Reshaping a minibinder against a Uma2 family endonuclease

The surface this minibinder covered, on a Uma2 family endonuclease from Nocardioides, combined one face of a helix with several neighboring strands. Hydrophobic side chains lined much of it, while the adjoining loops supplied arginines and an aspartate. All structures and binding effects described here were computed from modeled interfaces, and none was measured.

The target sequence: MSVAIQPGDIRPSDEAQRFPMTWEEYLEADVVPSEYYEGALVVAAQPSQRHQNIEFRLQMILHQHVAPGTQVTRGWGWIPSGVREEVGPDLMVHDVTDEQRALSGTPHLIVEIVSTNRARDMIAKVQRYAAWGAPCYWIVDPRDHEVVTMDLVDGIYVQTARFTSGQATLRYGEVEVPVDVDALLA

The starting binder, 90 residues long: SIADNIKNMNPEELIAAMDEIKDDLAVALREQAGGDEEVAAMTDEELVERFMAYIDGESDDDEEPEVSIDAAVLKAQYDKLLKKLKKLQQ

Computed backbone of the complex, before any changes:
Amino acid sequence: MSVAIQPGDIRPSDEAQRFPMTWEEYLEADVVPSEYYEGALVVAAQPSQRHQNIEFRLQMILHQHVAPGTQVTRGWGWIPSGVREEVGPDLMVHDVTDEQRALSGTPHLIVEIVSTNRARDMIAKVQRYAAWGAPCYWIVDPRDHEVVTMDLVDGIYVQTARFTSGQATLRYGEVEVPVDVDALLA
Amino acid sequence: SIADNIKNMNPEELIAAMDEIKDDLAVALREQAGGDEEVAAMTDEELVERFMAYIDGESDDDEEPEVSIDAAVLKAQYDKLLKKLKKLQQ
């Protein structure tokens, strides 16, 4: 079975690209970074400089505050044990692990920084994070100049806080993360 | 709050929660639209139905709208409740 994706098939784009294939074909293609859900390889739109800078700032902040025995990774995949799908959140906080290919355990926190995303892809990922049990989810939206924090309660995410400016304390579990929202989103 | 008691909701409570989510969704969609004349002329029901049709239907290669965080989360919540409702009605 040959790989369906050639180097020239994936191009820089401001839109996500979808390539139907089986899970086995996806794993063989080993396109990184990438995602796989709903029977397709999903390649994200190329991130803007602003997105990259916000991601970096938040990763550095999280690195200073995460609980002992945990770490923050950027652009790394999550393939829950027994699941034939892969998501790649912008940031994850998870237990320290020797795994190289993707996290198999459940992260403590998922962070997404909003960019140009198709509605279906954004919804599909939120549904998966909830179904797979990620207990905390932060959404950072530079377009709306806001940060929203959410906890998973009985299978759905419930907003716990929304910050639009100034000094904020973001929370996941028992961990407090002080953030200057304006500096983060500059 | 919807999250406080979802696992114990009966079908009538689920339907009511889903209706409340639709109301919140209409608000989020209007905020996203920023005063667009076409959207302003639509009823809340029409706006939500159009959105659901785009997400659930055949608009996969069209100019599918970008969604706000609020709309995406509300849709995910709605779908979870719908799945539970369908299971209870079997």

At the start, the binder's fourth helix lay against target residues including M122, I123, V126, M150 and I156. The loop before that helix reached the target's R120 and R143, and the binder's N-terminal loop sat by the target's D154. Throughout, residues numbered above 100 belong to the target and the rest to the binder. Each round made one replacement in the running best and compared the two designs.

Round 1 tried D60G, which, when introduced into this binder, had essentially no predicted effect on binding. Neither the aspartate nor the glycine at this loop position kept a steady hold on the target, so the acid appeared dispensable. The starting design remained the running best.

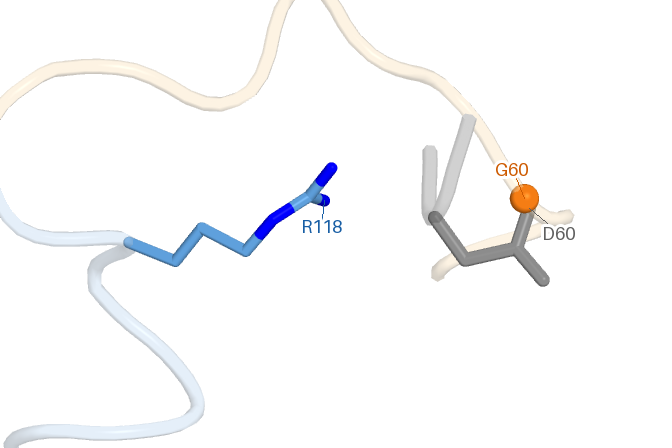
D60G near target R118, with the old side chain in gray, the new residue in orange and the target in blue. Dashes in these pictures mark polar contacts in a single prediction; the text follows the consensus of the predictions, so the two can differ.

When E66V was modeled in round 2, the complex was destabilized. This loop glutamate had formed a salt bridge with target R143, whereas valine rested against T116. A small nonpolar contact was probably poor compensation for a charge pair.

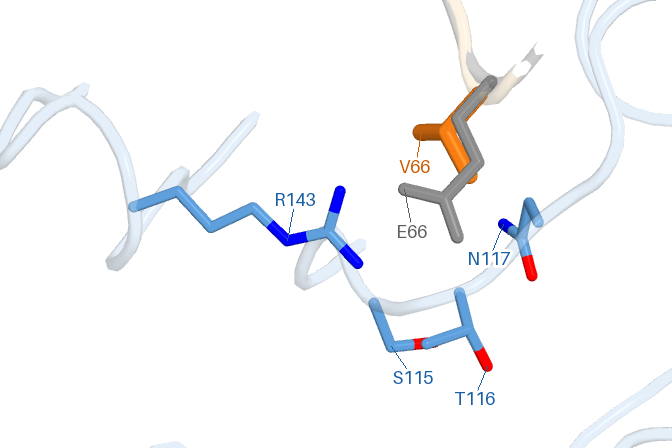
E66V with target S115, T116, N117 and R143.

For K7Y, in round 3, the model expected binding to fall. Lysine had leaned on target D154 and hydrogen-bonded to it through the binder's backbone, but tyrosine only grazed that residue. The bulky ring may have suited the N-terminal loop poorly, though the contacts did not settle the cause.

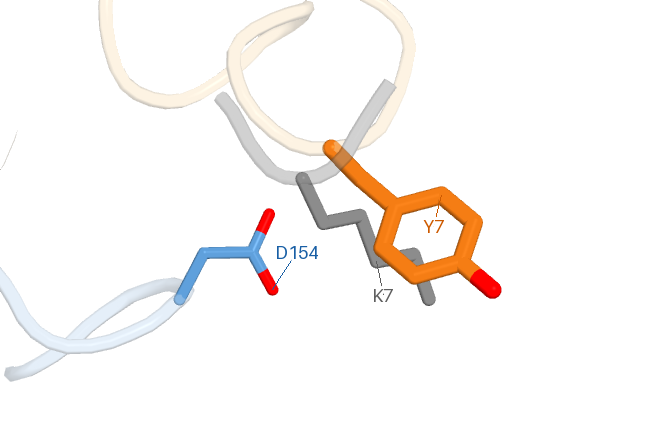
K7Y beside target D154.

Round 4 tested F51A, which on this prediction would make binding far weaker. The phenylalanine, in the third helix, had hardly touched target I123, yet without it the binder could not be placed with confidence. So little direct contact did not explain the loss. One possibility was that the ring supported the binder's own fold.

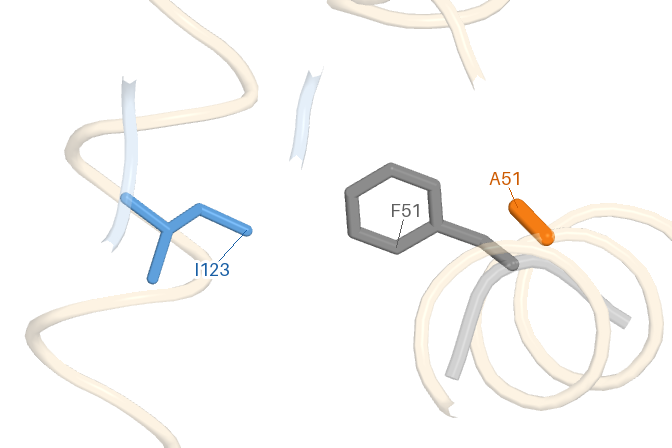
F51A with target I123.

The V73L variant of round 5 gained predicted affinity. Valine, in the fourth helix, had rested on target M150. Leucine kept that contact and also reached Y157, while the binder's I69 picked up target V148. An extra carbon apparently let the side chain fill more of this hydrophobic strand surface. V73L was carried forward in the new running best.

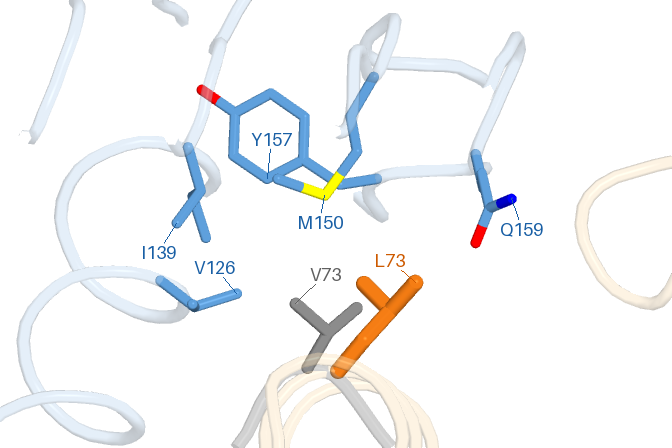
V73L among target V126, I139, M150, Y157 and Q159.

Introduced into this binder in round 6, A3P was predicted to impair binding. Alanine in the N-terminal loop had nestled against target V153, and proline found no lasting contact. Further away, I69 lost V148, and E64 switched its salt bridge from R120 to R118. Proline restricts the backbone, which may have kept the loop from settling onto the target.

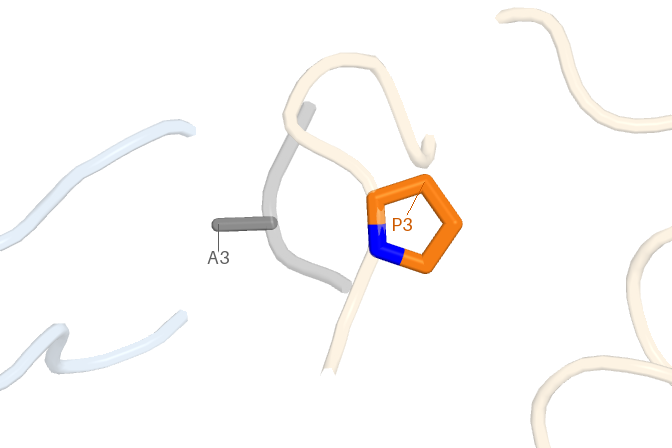
A3P, with the old binder laid onto the new pose and no target residue near enough to draw.

Modeling A72Y in round 7 destabilized the complex. Alanine, in the fourth helix, had touched target M122. Tyrosine spread across M122, I123, V126 and I139 and hydrogen-bonded to Y137 and the backbone of M122. However, the binder's A76 lost V126, V67 lost M122, and E64 lost its salt bridge to R120. The ring seemed to win its contacts by displacing its neighbors, showing how a residue can touch more of the target while the whole interface fits less well.

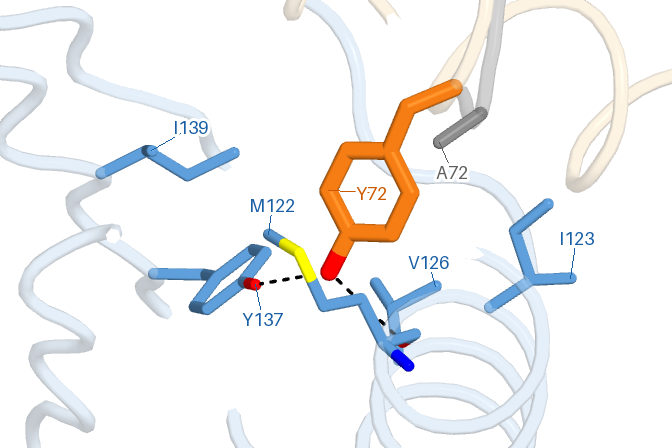
A72Y among target M122, I123, V126, Y137 and I139.

For P65N, in round 8, the model expected binding to hold. The loop proline had only brushed target N117 and A119, while asparagine made a backbone-to-backbone hydrogen bond with A119. E66 and V67 gained contacts with R143, but E64 lost its salt bridge to R120. These changes may have roughly canceled, and the replacement was not kept.

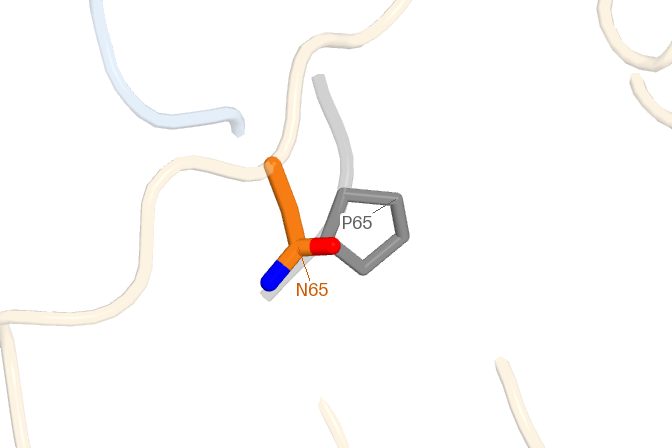
A close view of P65N, with no target residue near enough to draw.

On the prediction for round 9, K7N would leave binding about the same. The backbone hydrogen bond from position 7 to target D154 disappeared, and asparagine made no steady contact in its place. That bond therefore looked expendable, which made its loss an unlikely explanation for the earlier tyrosine result.

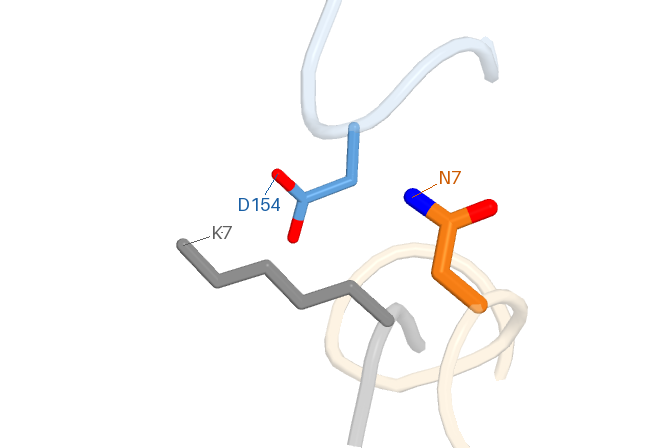
K7N beside target D154.

The V67E variant of round 10 lost a great deal of predicted affinity. Valine, in the loop leading into the fourth helix, had been tucked against target A119 and M122. Glutamate instead lay against N117 and hydrogen-bonded to its backbone. Other contacts shifted too, with E64 losing its salt bridge to R120 and I69 losing V148. Burying a charge is costly, and despite the arginines nearby, this spot seemed to call for a nonpolar side chain.

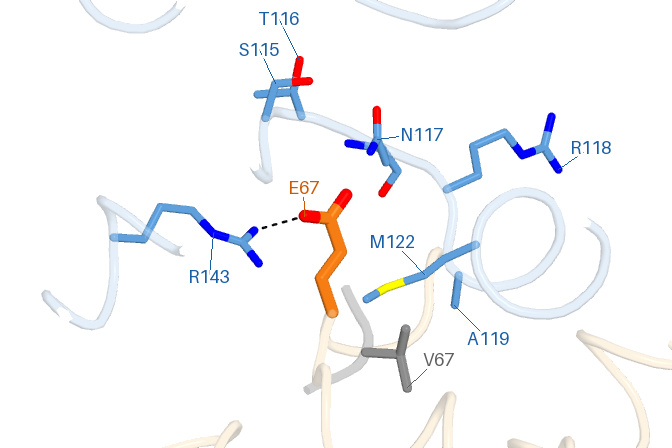
V67E with the target stretch from S115 to A119, plus M122 and R143.

When introduced in round 11, I6A impaired modeled binding. Isoleucine had lain against target D154 and I156, with its backbone hydrogen-bonded to D154, and alanine held on to none of this. A3 also let go of V153, and K7 of D154. The larger hydrophobic side chain probably anchored this part of the N-terminal loop.

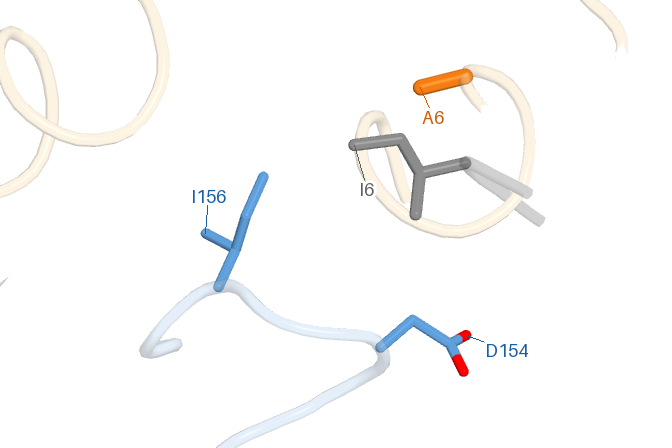
I6A with target D154 and I156.

When Y54I was modeled in round 12, the complex was largely unaffected. Both residues at this third-helix position hydrogen-bonded to target R120 through the binder's backbone. Such a bond does not use the side chain, which likely explained why the ring could be exchanged.

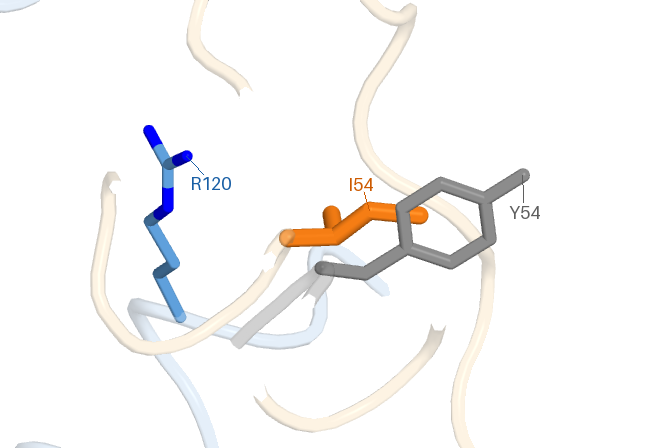
Y54I beside target R120.

For K7S, in round 13, binding was expected to hold steady. Serine preserved the backbone hydrogen bond to target D154. Together with asparagine and tyrosine, it suggested that position 7 did not need a positive charge and accepted small polar residues more readily than a large ring. The running best still carried V73L alone.

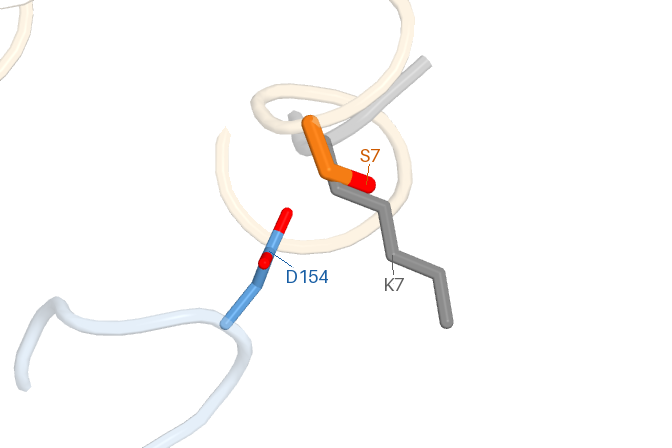
K7S beside target D154.

Round 14 brought E66L, which on this prediction would make binding weaker. Glutamate had touched target N117 and paired with R143. Leucine still lay against R143 but could not complement its charge, and Y54, E64 and A76 lost contacts elsewhere. With valine and leucine both falling short, the salt bridge looked like the valuable feature here.

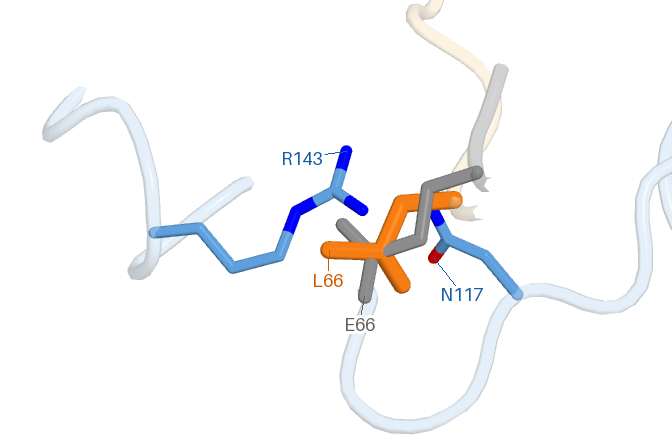
E66L with target N117 and R143.

The K80Y variant of round 15 gained a great deal of predicted affinity. At this position in the fourth helix, lysine and tyrosine both rested on target G155 and I156, so the list of partners did not explain the size of the gain. A flat ring may have covered the glycine and its hydrophobic neighbor better than a flexible, charged chain. Along the same helix, I69 gained target E146, A72 gained I123 and L73 gained Q159, suggesting a closer overall fit. K80Y joined V73L in the running best.

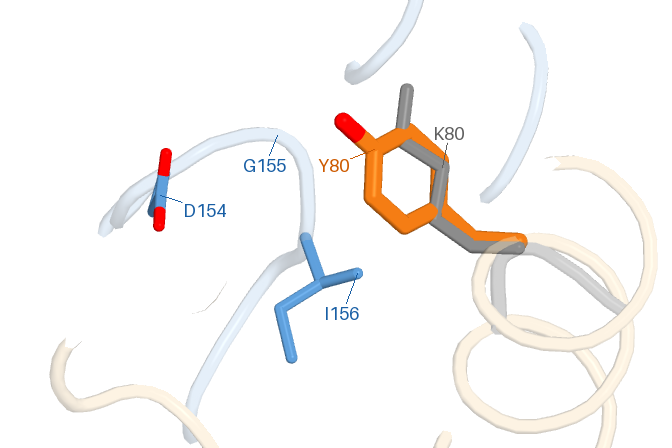
K80Y with target D154, G155 and I156.

Introduced into that binder in round 16, E64S had no appreciable effect on predicted binding. The loop glutamate had formed a salt bridge with target R118, leaned on R120 and hydrogen-bonded to the R120 backbone. Serine traded all of this for a hydrogen bond to the backbone of A119. Exposed salt bridges compete with water, and this one, unlike that of E66, seemed replaceable.

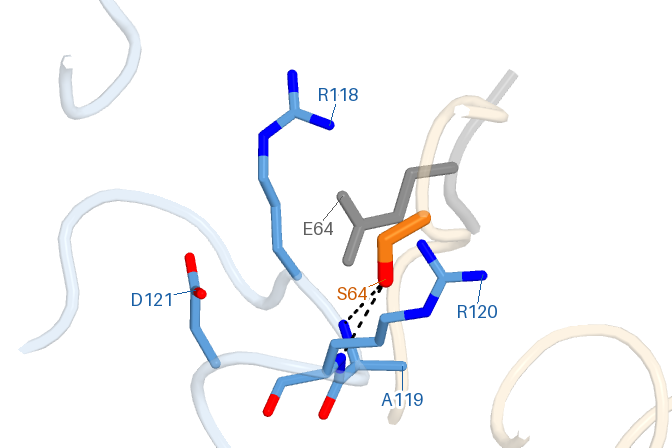
E64S with target R118, A119, R120 and D121.

When P65M was modeled in round 17, the complex was about as stable as before. In the running best, proline now made a backbone-to-backbone hydrogen bond with target A119. Methionine kept it and also settled against A119, while E64 lost contact with R120 and Y54 gained some. As with asparagine, the side chain here appeared to matter little.

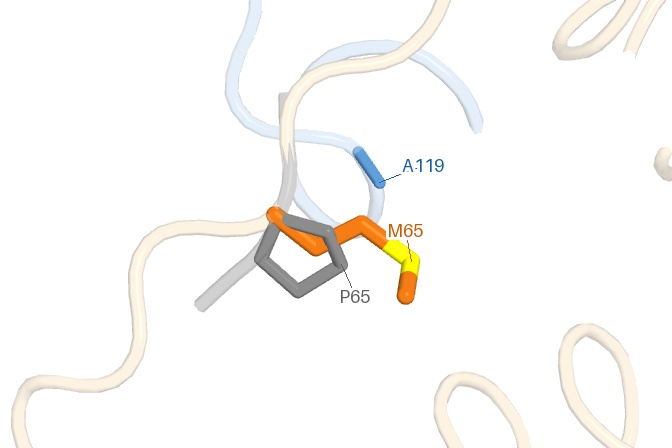
P65M beside target A119.

For A76V, in round 18, the model expected binding to fall sharply. Alanine, in the fourth helix, had sat against target V126, and valine touched I123 and Q127 as well. Those added contacts probably reflected crowding where binder and target helices passed close together. Valine also branches next to the backbone and suits a helix less well than alanine.

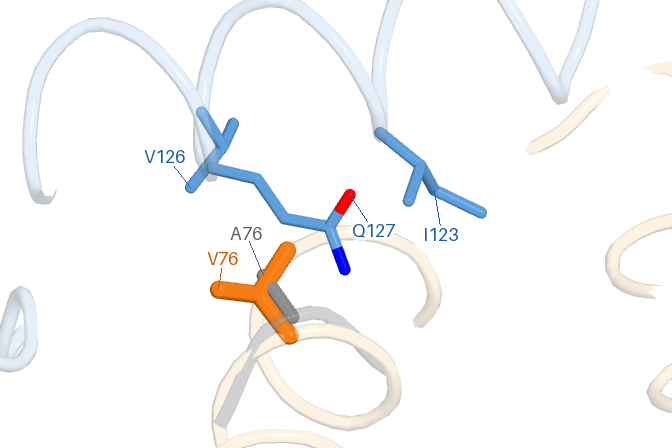
A76V with target I123, V126 and Q127.

The best design overall carried V73L and K80Y. It was predicted to bind far better than the starting binder, and its interface was modeled with confidence.

Its sequence: SIADNIKNMNPEELIAAMDEIKDDLAVALREQAGGDEEVAAMTDEELVERFMAYIDGESDDDEEPEVSIDAALLKAQYDYLLKKLKKLQQ

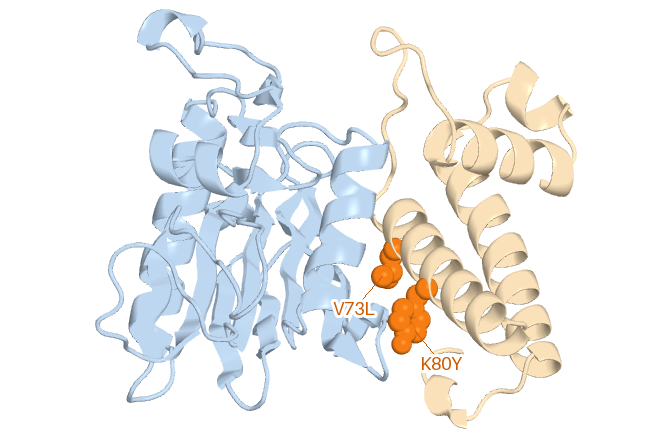
The whole final complex, with the target in pale blue, the binder in pale orange and the side chains from V73L and K80Y as orange spheres.

Against this target, the predictions favored a fourth helix whose side chains were sized to the surface beneath them. That meant leucine at binder position 73, facing target M150 and Y157, and tyrosine at 80, over G155 and I156. Positions 72 and 76, facing the target's helix, did better with alanine than with the larger residues tried, even though those touched more of the target.

In the binder's loops, the predictions favored a sizable hydrophobic residue at 6, a nonpolar one at 67 against target A119 and M122, and an acid at 66 to pair with R143. Positions 54, 60, 64 and 65 tolerated the replacements tried. The models argued against proline at 3, a bulky ring at 7 and a hydrophobic residue at 66, and most strongly against stripping the ring from F51, placing an acid at 67 or crowding position 76.